# Fitting an antibody Fv to a TonB C-terminal domain

An arginine on a β-strand, within reach of both antibody chains, marks this site on a TonB C-terminal domain-containing protein from Microvirga. Beside the strand lies a helix bearing further charged residues. All structures and outcomes here were computed, and none was confirmed by experiment.

Target sequence: MPEGIQGVVRPNSKAGRVLHINTLREVFQALQACWHPPGGSGYSGQEITLRLSFKRNGEVLGKPRITYYKPGTQGEQRESFTRSVREAFERCTPFPFTESFGAAIAGRIFSFRFVDAQPM

Starting Fv: VH: EVQLQQSGTVLARPGTSVKMSCKASGYTFTDGSMHWVKQRPGQGLEWIGSIDIEKGKTNYKQKFKGKAKLTAVTSASTAYMEVNSLTNEDSAVYYCTREADFHTMDYWGQGTLVTVSA VL: DIQMTQTTSSLSASLGDRVTIGCRASQDISDDRNWYQQKPDGAVRLLIYYLNKLQSGVPSRFSGSGSGTHFSLTISNLEQEDIGTYFCHQDLTSTETFGSGTKLEIK

Structure prediction before any mutation:
């Protein structure tokens, strides 16, 4: 069964705050701005894939679930990585969905790959 | 390695309370929740409730509200459950088990046997 | 609360058999379906999470499947160490629930 809406979330220190979300691209932009991976200025190499849905109003619907984990190269603890992701959602949800966008995506499944690795 | 070490066997009288402990090691204690599960002799597993370790927020199965109290001391990496007003129905093995963020209960303690008798 | 039904309370099988243990939820619980094994000494471990994902350290002869309100645990090539009681579990809702368990005996 194919996962619903899929995309990659990478750290982006230059990402600006998104005031209104009306497109799928803006969801990913908002989440990139919210996510602060653990550690200093380097990349850990860790990745998780997180499956979740949103309510019409931008709150997370139900419990997000990890469907894949890739460990880092330096013995980094998974828990600090997953905590950083949890904090991103706590910090930035409810997402500011427009009424029409919220209605269109409510309950739909997203599969987010949180990747703390240097872009190719 | 994740480990949950539970306190030892308790022999208690009806009407008293018991407070049992679950000491965690091998992970960051504040990252996730601690769950508690009851098993009466010859019976299945019964979920009691959970505590979000960082925020202290608790959820209880309805029958355990007011009966069980979940707490945690983060500086000691220890979760606690207190069961009050003990009766014979509270004689059971009680397990603690952790839920990592975005996962399910993946590591279990060895269980604490509570026996309530006159 | 969501009811989790394991109709088979006890199951007897031979070494090497393929065994399937079923569970039915009182409503659709998405993929929030897990399986736990309790050994005769009381030790409990997670086998399968999120419907069909194998927990680290669990042999690949264990697998999960299902859809709607029905799901199952399959043990291929049954081994002596697989003796124990198997519980289905749901964690979709804030009040989590277990099935009543299926005791697996080998003879």
């Amino acid at each position: 069964m194919p996962e619903g809406i899929q995309g990659v979330v990478r750290p982006n220190s230059k990402a600006g705050r998104v005031l209104h979300i009306n497109t799928l691209r803006e969801v990913f932009q908002a989440l990139q701005a919210c996510w602060h991976p653990p550690g200093g200025s380097g990349y850990s190499g860790q990745e998780i894939t997180l499956r979740l849905s949103f309510k019409r109003n931008g709150e997370v619907l139900g419990k997000p679930r990890i469907t894949y984990y890739k460990p880092g190269t330096q013995g980094e603890q998974r828990e600090s990585f997953t905590r950083s992701v949890r904090e991103a959602f706590e910090r930035c949800t409810p997402f500011p969905f427009t009424e029409s966008f919220g209605a269109a995506i409510a309950g739909r499944i997203f599969s987010f790959r949180f990747v703390d690795a240097q872009p190719m | 390695e994740v480990q949950l070490q539970q306190s030892g066997t308790v022999l208690a009288r009806p009407g008293t309370s018991v407070k049992m402990s679950c000491k965690a090691s091998g992970y960051t204690f504040t990252d996730g929740s601690m769950h508690w599960v009851k098993q009466r002799p010859g019976q299945g597993l019964e979920w009691i409730g959970s505590i979000d370790i960082e925020k202290g927020k608790t959820n209880y199965k309805q029958k355990f509200k007011g009966k069980a109290k979940l707490t945690a001391v983060t500086s000691a990496s220890t979760a606690y459950m207190e069961v009050n007003s003990l009766t014979n129905e509270d004689s059971a093995v009680y397990y603690c088990t952790r839920e990592a963020d975005f996962h399910t209960m993946d590591y279990w303690g060895q269980g604490t046997l509570v026996t309530v008798s006159a | 609360d969501i009811q989790m039904t394991q109709t088979t309370s006890s199951l007897s099988a031979s070494l090497g058999d393929r065994v399937t243990i079923g569970c039915r939820a009182s409503q659709d619980i998405s993929d929030d379906r897990n399986w736990y094994q309790q050994k005769p000494d009381g030790a409990v471990r997670l086998l399968i999470y999120y419907l069909n994902k194998l927990q680290s350290g669990v042999p690949s002869r264990f697998s999960g499947s299902g859809s709607g309100t029905h799901f199952s645990l399959t043990i291929s090539n049954l081994e002596q160490e697989d003796i124990g009681t198997y519980f289905c579990h749901q964690d979709l809702t804030s009040t989590e629930t277990f099935g009543s368990g299926t005791k697996l005996e080998i003879k």

Residues are numbered sequentially along each chain, without an antibody numbering scheme. At the start, heavy-chain Phe102 in CDR-H3 lay between the target's strand and helix. Light-chain aspartates paired with target Arg65 on the strand, and heavy-chain acids with target Arg83 and Arg86 on the helix. Each variant was built from, and compared with, the best design so far, called the parent.

## The charged strand and helix

The first variant combined heavy-chain Y27V and R98Y with light-chain D91Y. Heavy-chain Tyr27 had rested against target Glu79, and heavy-chain Arg98 had formed a salt bridge with it. Light-chain Asp91, in CDR-L3, had held target Arg65 through a salt bridge and a backbone hydrogen bond. Predicted affinity fell sharply, and the model could not place the antibody reliably. Removing charge pairs from both chains may have been responsible, though no single replacement could be blamed.

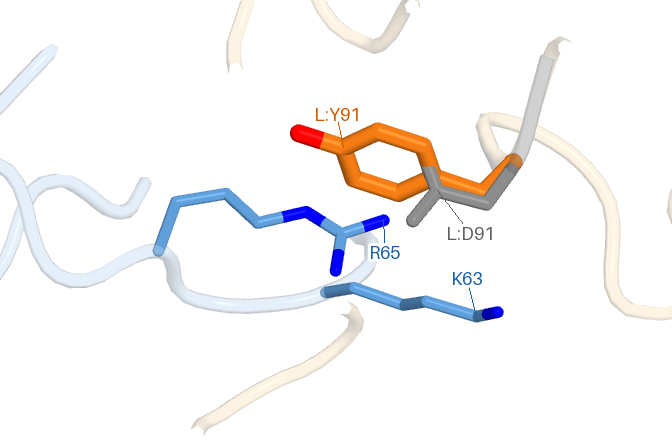
Light-chain D91Y near target Lys63 and Arg65, with the variant laid onto the parent's pose; in the close-ups, old side chains are gray, new ones orange and target residues blue. In every panel, a dashed line is a polar contact in that particular model; a bond that most other predictions lack is treated as absent in the text.

Heavy-chain D101E and T104G were tested with light-chain S30Q. In CDR-H3, Asp101 had paired with target Arg86 and Thr104 had no steady contact, while light-chain Ser30 had only grazed target Arg51. The variant was far less likely to bind, by the model, and its pose was uncertain. Glutamate preserves the charge but reaches farther, and glycine loosens a backbone, so either might have disturbed the loop.

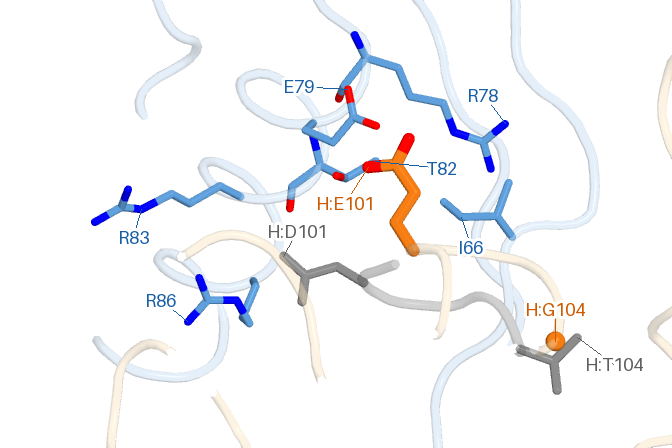
Heavy-chain D101E and T104G near target Ile66, Thr82 and Arg86, with the variant laid onto the parent's pose.

Light-chain Y50E replaced a CDR-L2 tyrosine that hydrogen-bonded to target Arg51 and lay against Arg51, Arg65 and Thr67. Predicted affinity was essentially unchanged, and the parent was kept. The glutamate packed against target Arg65 and formed a salt bridge with it. Meanwhile heavy-chain Asp52 gained salt bridges to the helix, and heavy-chain Asp31 and Arg98 lost theirs. Gains and losses apparently balanced.

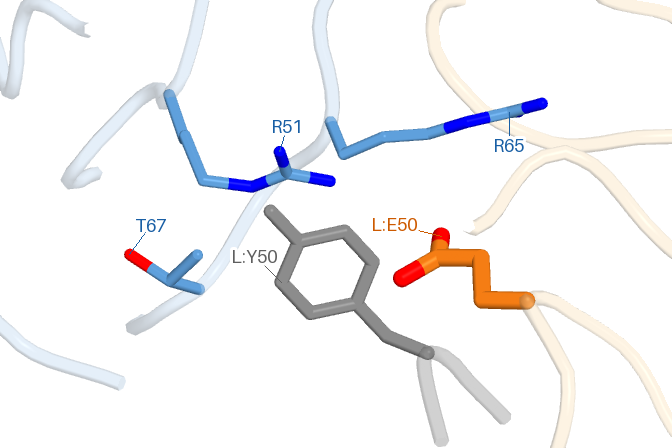
Light-chain Y50E beside target Arg51, Arg65 and Thr67.

Another variant joined heavy-chain T30I and D101R to light-chain Y50D. Heavy-chain Thr30 had brushed target Arg86, the partner of Asp101, and light-chain Tyr50 had covered the strand's arginines. The combination was predicted to weaken binding and gave no dependable pose. Placing an arginine opposite target Arg86 probably turned attraction into repulsion, although the other replacements may have contributed.

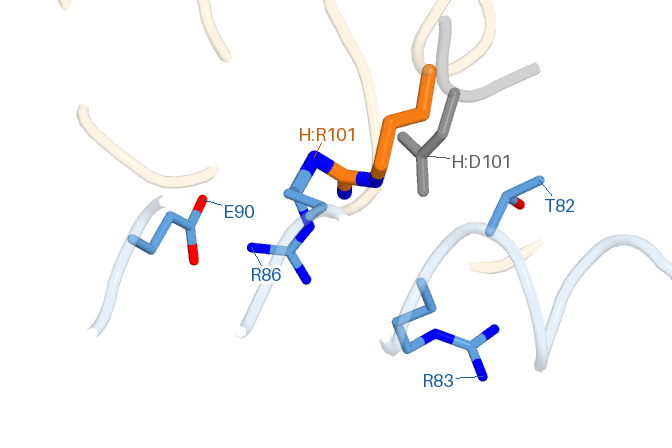
Heavy-chain D101R near target Thr82, Arg83, Arg86 and Glu90.

Heavy-chain D101Y and H103Y came with light-chain D31L. Besides the bridge from Asp101 to target Arg86, the old residues supplied a backbone hydrogen bond from His103 to target Arg65 and a faint touch from light-chain Asp31 to target Arg51. Predicted affinity rose, and this variant became the parent.

Heavy-chain Tyr101 packed against target Arg86, Tyr103 kept the backbone bond, and light-chain Leu31 remained peripheral. Light-chain Ser30 gained a hydrogen bond to target Arg51, while heavy-chain Asp31 lost its bridge to Arg86. An aromatic ring can lie along an arginine side chain, which may explain why a salt bridge was dispensable at position 101. The gain, however, belonged to the three replacements together.

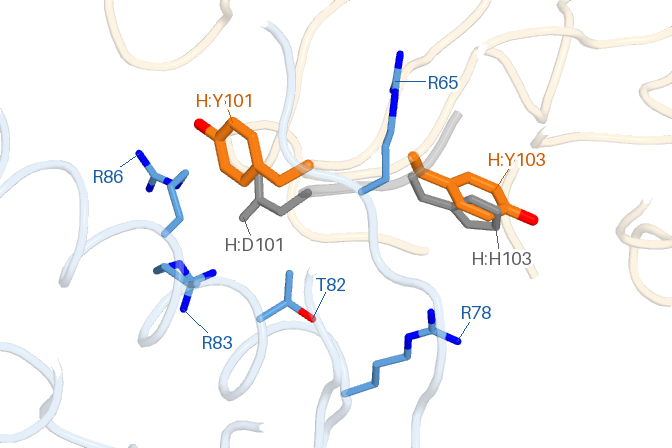
Heavy-chain D101Y and H103Y among target Arg65, Arg78, Thr82 and Arg86.

## CDR-L3 and the heavy-chain loops

Light-chain D91S, made alone, exchanged the acidic partner of target Arg65 for a small polar residue. Predicted affinity decreased steeply, and no reliable complex emerged. Serine can hydrogen-bond but cannot balance a positive charge, which suggested that the carboxylate mattered.

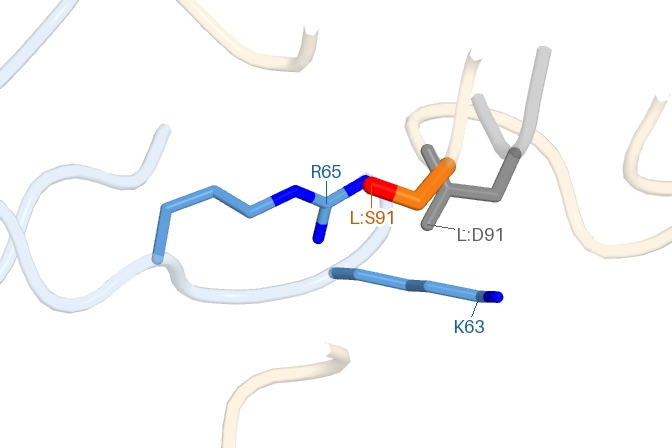
Light-chain D91S near target Lys63 and Arg65.

Heavy-chain F102T replaced the ring nestled among target Leu50, Pro64, Arg65, Ile66, Thr82, Val85 and Arg86. The phenylalanine's backbone also hydrogen-bonded to that of target Ile66. This variant was far inferior by the score, with no settled pose. A short, polar threonine probably left the largely hydrophobic pocket unfilled.

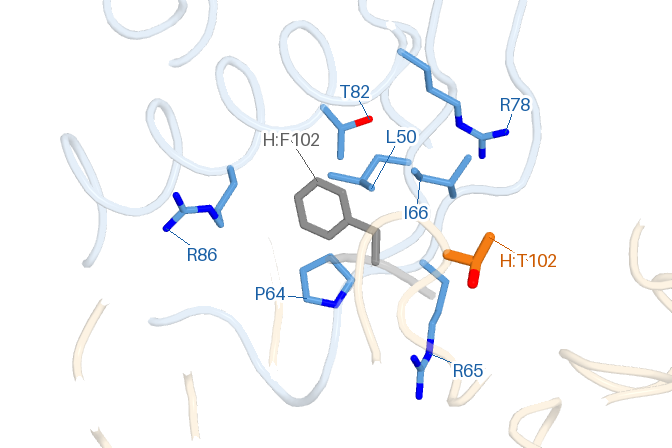
Heavy-chain F102T near target Leu50, Pro64, Ile66 and Arg86, with the variant laid onto the parent's pose.

The heavy chain then received G32S, M34I and Y101E. Gly32 and Met34, in CDR-H1, had no steady target contact, whereas Tyr101 leaned on target Arg86. Predicted affinity fell. The new CDR-H1 residues also stayed clear of the target, while Glu101 bridged to Arg86 and packed against it and Thr82. The contacts did not explain the decline, but restoring a charge pair was evidently no guarantee of improvement.

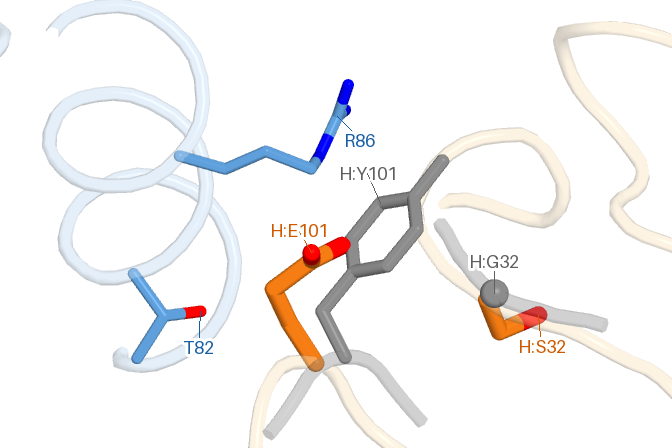
Heavy-chain Y101E and G32S, shown with target Thr82 and Arg86.

Light-chain D91W put a large aromatic residue in place of the aspartate paired with target Arg65. It was predicted to weaken binding greatly, and the pose became uncertain. Since small serine and bulky tryptophan had fared alike, as had the variant containing tyrosine, the missing negative charge was the simplest explanation.

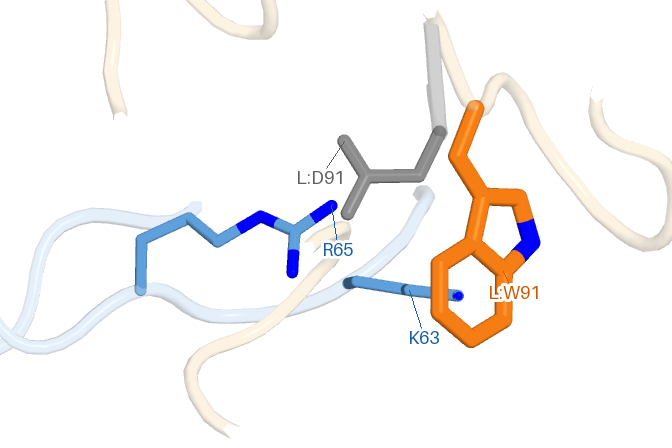
Light-chain D91W near target Lys63 and Arg65, with the variant laid onto the parent's pose.

Heavy-chain F102V substituted a branched hydrocarbon for the ring between the target's strand and helix. Predicted affinity again fell a long way, leaving no trustworthy pose. Valine resembles threonine in size but lacks its hydroxyl, so hydrophobicity without sufficient reach appeared inadequate.

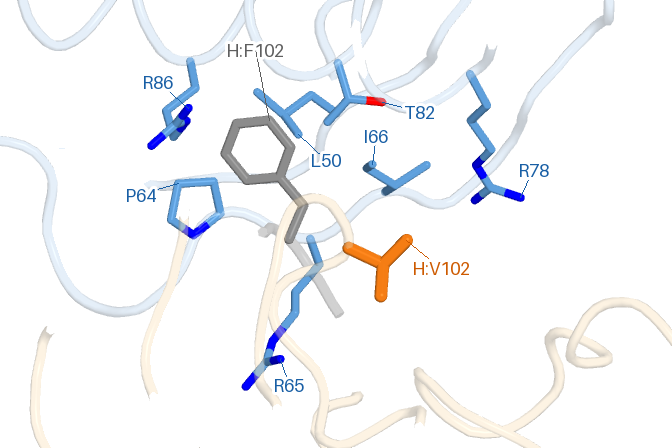
Heavy-chain F102V near target Leu50, Pro64, Ile66 and Arg86.

Heavy-chain Y27W, D31P and Y101M all faced the target helix. Tyr27 had by now only skimmed target Glu79, Asp31 had bridged to Arg83 while sitting near the like-charged Glu79, and Tyr101 had packed against Arg86. Predicted affinity held about level, so the parent stayed. Trp27 remained marginal, Pro31 rested on target Arg83, and Met101 lay against Thr82 and Arg86. The helix seemed to accept nonpolar packing, with relief from repulsion perhaps offsetting the lost bridge.

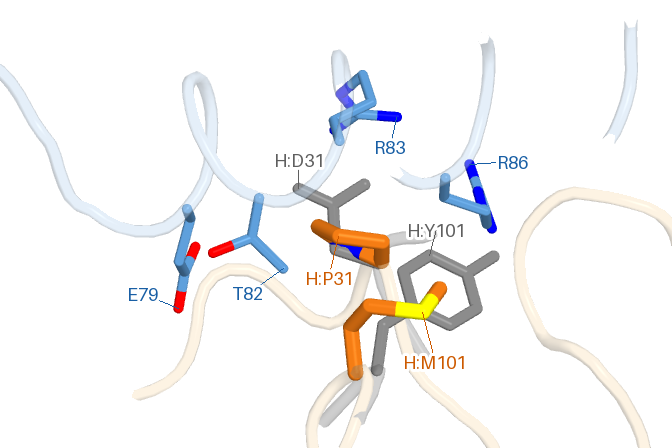
Heavy-chain Y101M and D31P beside target Glu79, Thr82, Arg83 and Arg86.

## The rim and the pocket

Heavy-chain K55Y and Y103F were combined with light-chain Y50W. Lys55, in CDR-H2, had paired with target Glu90 while lying near Arg86. Heavy-chain Tyr103 had made its backbone bond to target Arg65, against which light-chain Tyr50 packed. The variant was less likely to bind, by the model, and adopted a different pose.

Heavy-chain Tyr55 now touched target Gly107, Phe103 moved to Lys63 and Pro64, and light-chain Trp50 reached Arg83, Arg86 and Glu90 on the helix. Because the antibody had shifted, these contacts said little about how each replacement would suit the original arrangement.

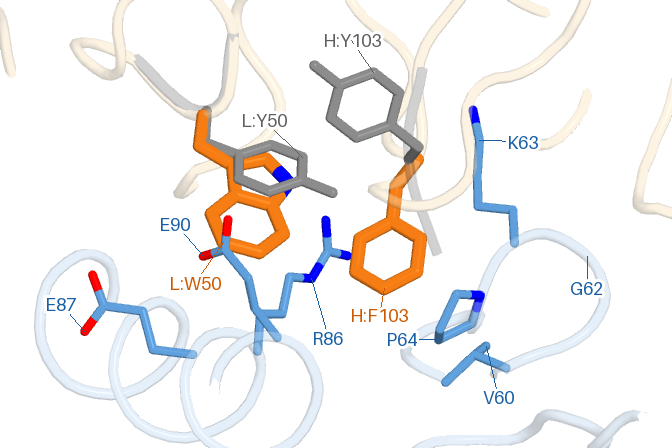
Light-chain Y50W and heavy-chain Y103F with target Lys63, Pro64, Arg86 and Glu90, the parent laid onto the new pose.

Heavy-chain M34I and T104S accompanied light-chain D32H. Neither heavy-chain residue had touched the target steadily, while Asp32, in CDR-L1, had formed a salt bridge with target Arg65. Predicted affinity increased, and all three replacements were carried forward.

Light-chain His32 settled against target Gly62 and Lys63, in the loop preceding the strand. Target Arg65 gained a hydrogen bond from heavy-chain Ser104 and a salt bridge from heavy-chain Glu99, while heavy-chain Ile34 stayed out of contact. The arginine had thus changed partners, which may have allowed the histidine to add loop contacts at little cost. The individual contributions were not separated.

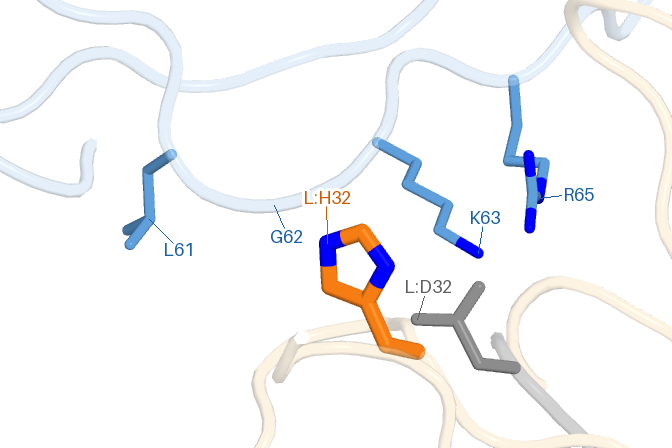
Light-chain D32H beside target Leu61, Gly62, Lys63 and Arg65.

Light-chain K53L altered a CDR-L2 lysine that packed against target Thr67 close to the positively charged Arg51. This single replacement was predicted to strengthen binding and gave the new parent. The leucine lay against both target residues, probably exchanging repulsion for nonpolar contact. Elsewhere, hydrogen bonds formed from heavy-chain Tyr101 to target Arg86 and from light-chain His32 to the backbone of target Leu61, although some CDR-H3 packing was lost.

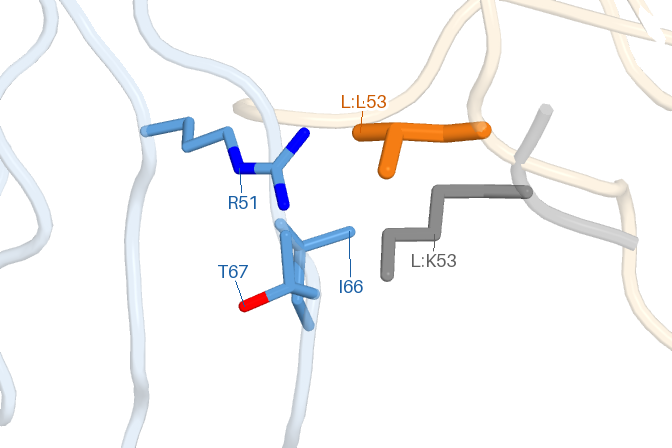
Light-chain K53L beside target Arg51, Ile66 and Thr67.

Heavy-chain F102W enlarged the ring that now contacted target Ile48, Leu50, Pro64, Thr82, Val85 and Arg86. Predicted affinity decreased sharply. Tryptophan still occupied the pocket and kept the backbone bond to target Ile66, but no longer packed against Ile48 or Thr82. Heavy-chain Glu99 and Tyr103 lost their bonds to target Arg65, and Tyr101 its hydrogen bond to Arg86. The larger ring probably displaced the surrounding loop, suggesting a pocket with an upper size limit as well as a lower one.

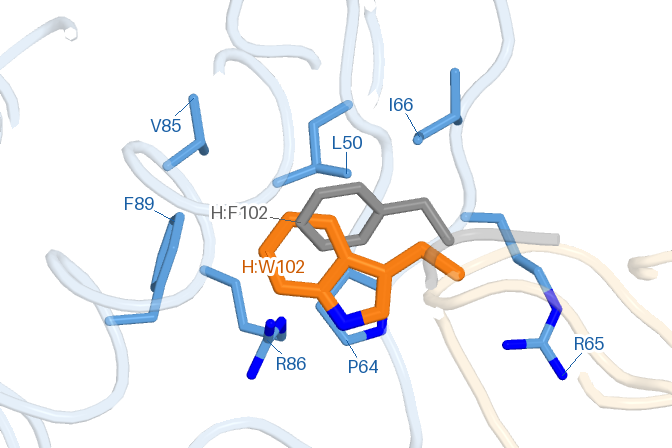
Heavy-chain F102W among target Leu50, Pro64, Ile66, Val85 and Phe89.

## The assembled interface

The best design carried heavy-chain M34I, D101Y, H103Y and T104S, with light-chain D31L, D32H and K53L. It was far superior by the score to the starting Fv, and its interface was predicted with confidence.

Final Fv: VH: EVQLQQSGTVLARPGTSVKMSCKASGYTFTDGSIHWVKQRPGQGLEWIGSIDIEKGKTNYKQKFKGKAKLTAVTSASTAYMEVNSLTNEDSAVYYCTREAYFYSMDYWGQGTLVTVSA VL: DIQMTQTTSSLSASLGDRVTIGCRASQDISLHRNWYQQKPDGAVRLLIYYLNLLQSGVPSRFSGSGSGTHFSLTISNLEQEDIGTYFCHQDLTSTETFGSGTKLEIK

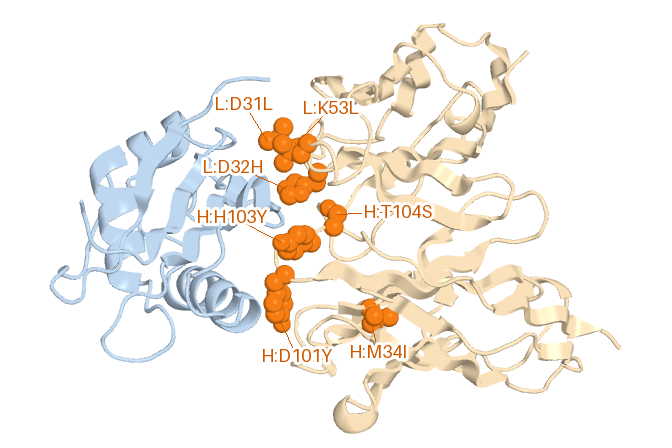
The whole final complex, with the target pale blue, the binder pale orange and side chains that differ from the start as orange spheres.

Above all, the predictions favored phenylalanine at heavy-chain position 102, filling the pocket between strand and helix while its backbone paired with target Ile66. They also favored aspartate at light-chain position 91 opposite target Arg65, supported in the final model by heavy-chain Glu99, Tyr103 and Ser104.

Around these anchors, uncharged side chains often suited the target's basic surface. Light-chain Leu53 against target Arg51 had the clearest support, while heavy-chain Tyr101 against Arg86 and light-chain His32 against the loop came from combined replacements. The predictions argued against shrinking or enlarging the pocket ring, removing the charge of light-chain Asp91, placing positive residues beside target arginines, and assuming that an added salt bridge must help.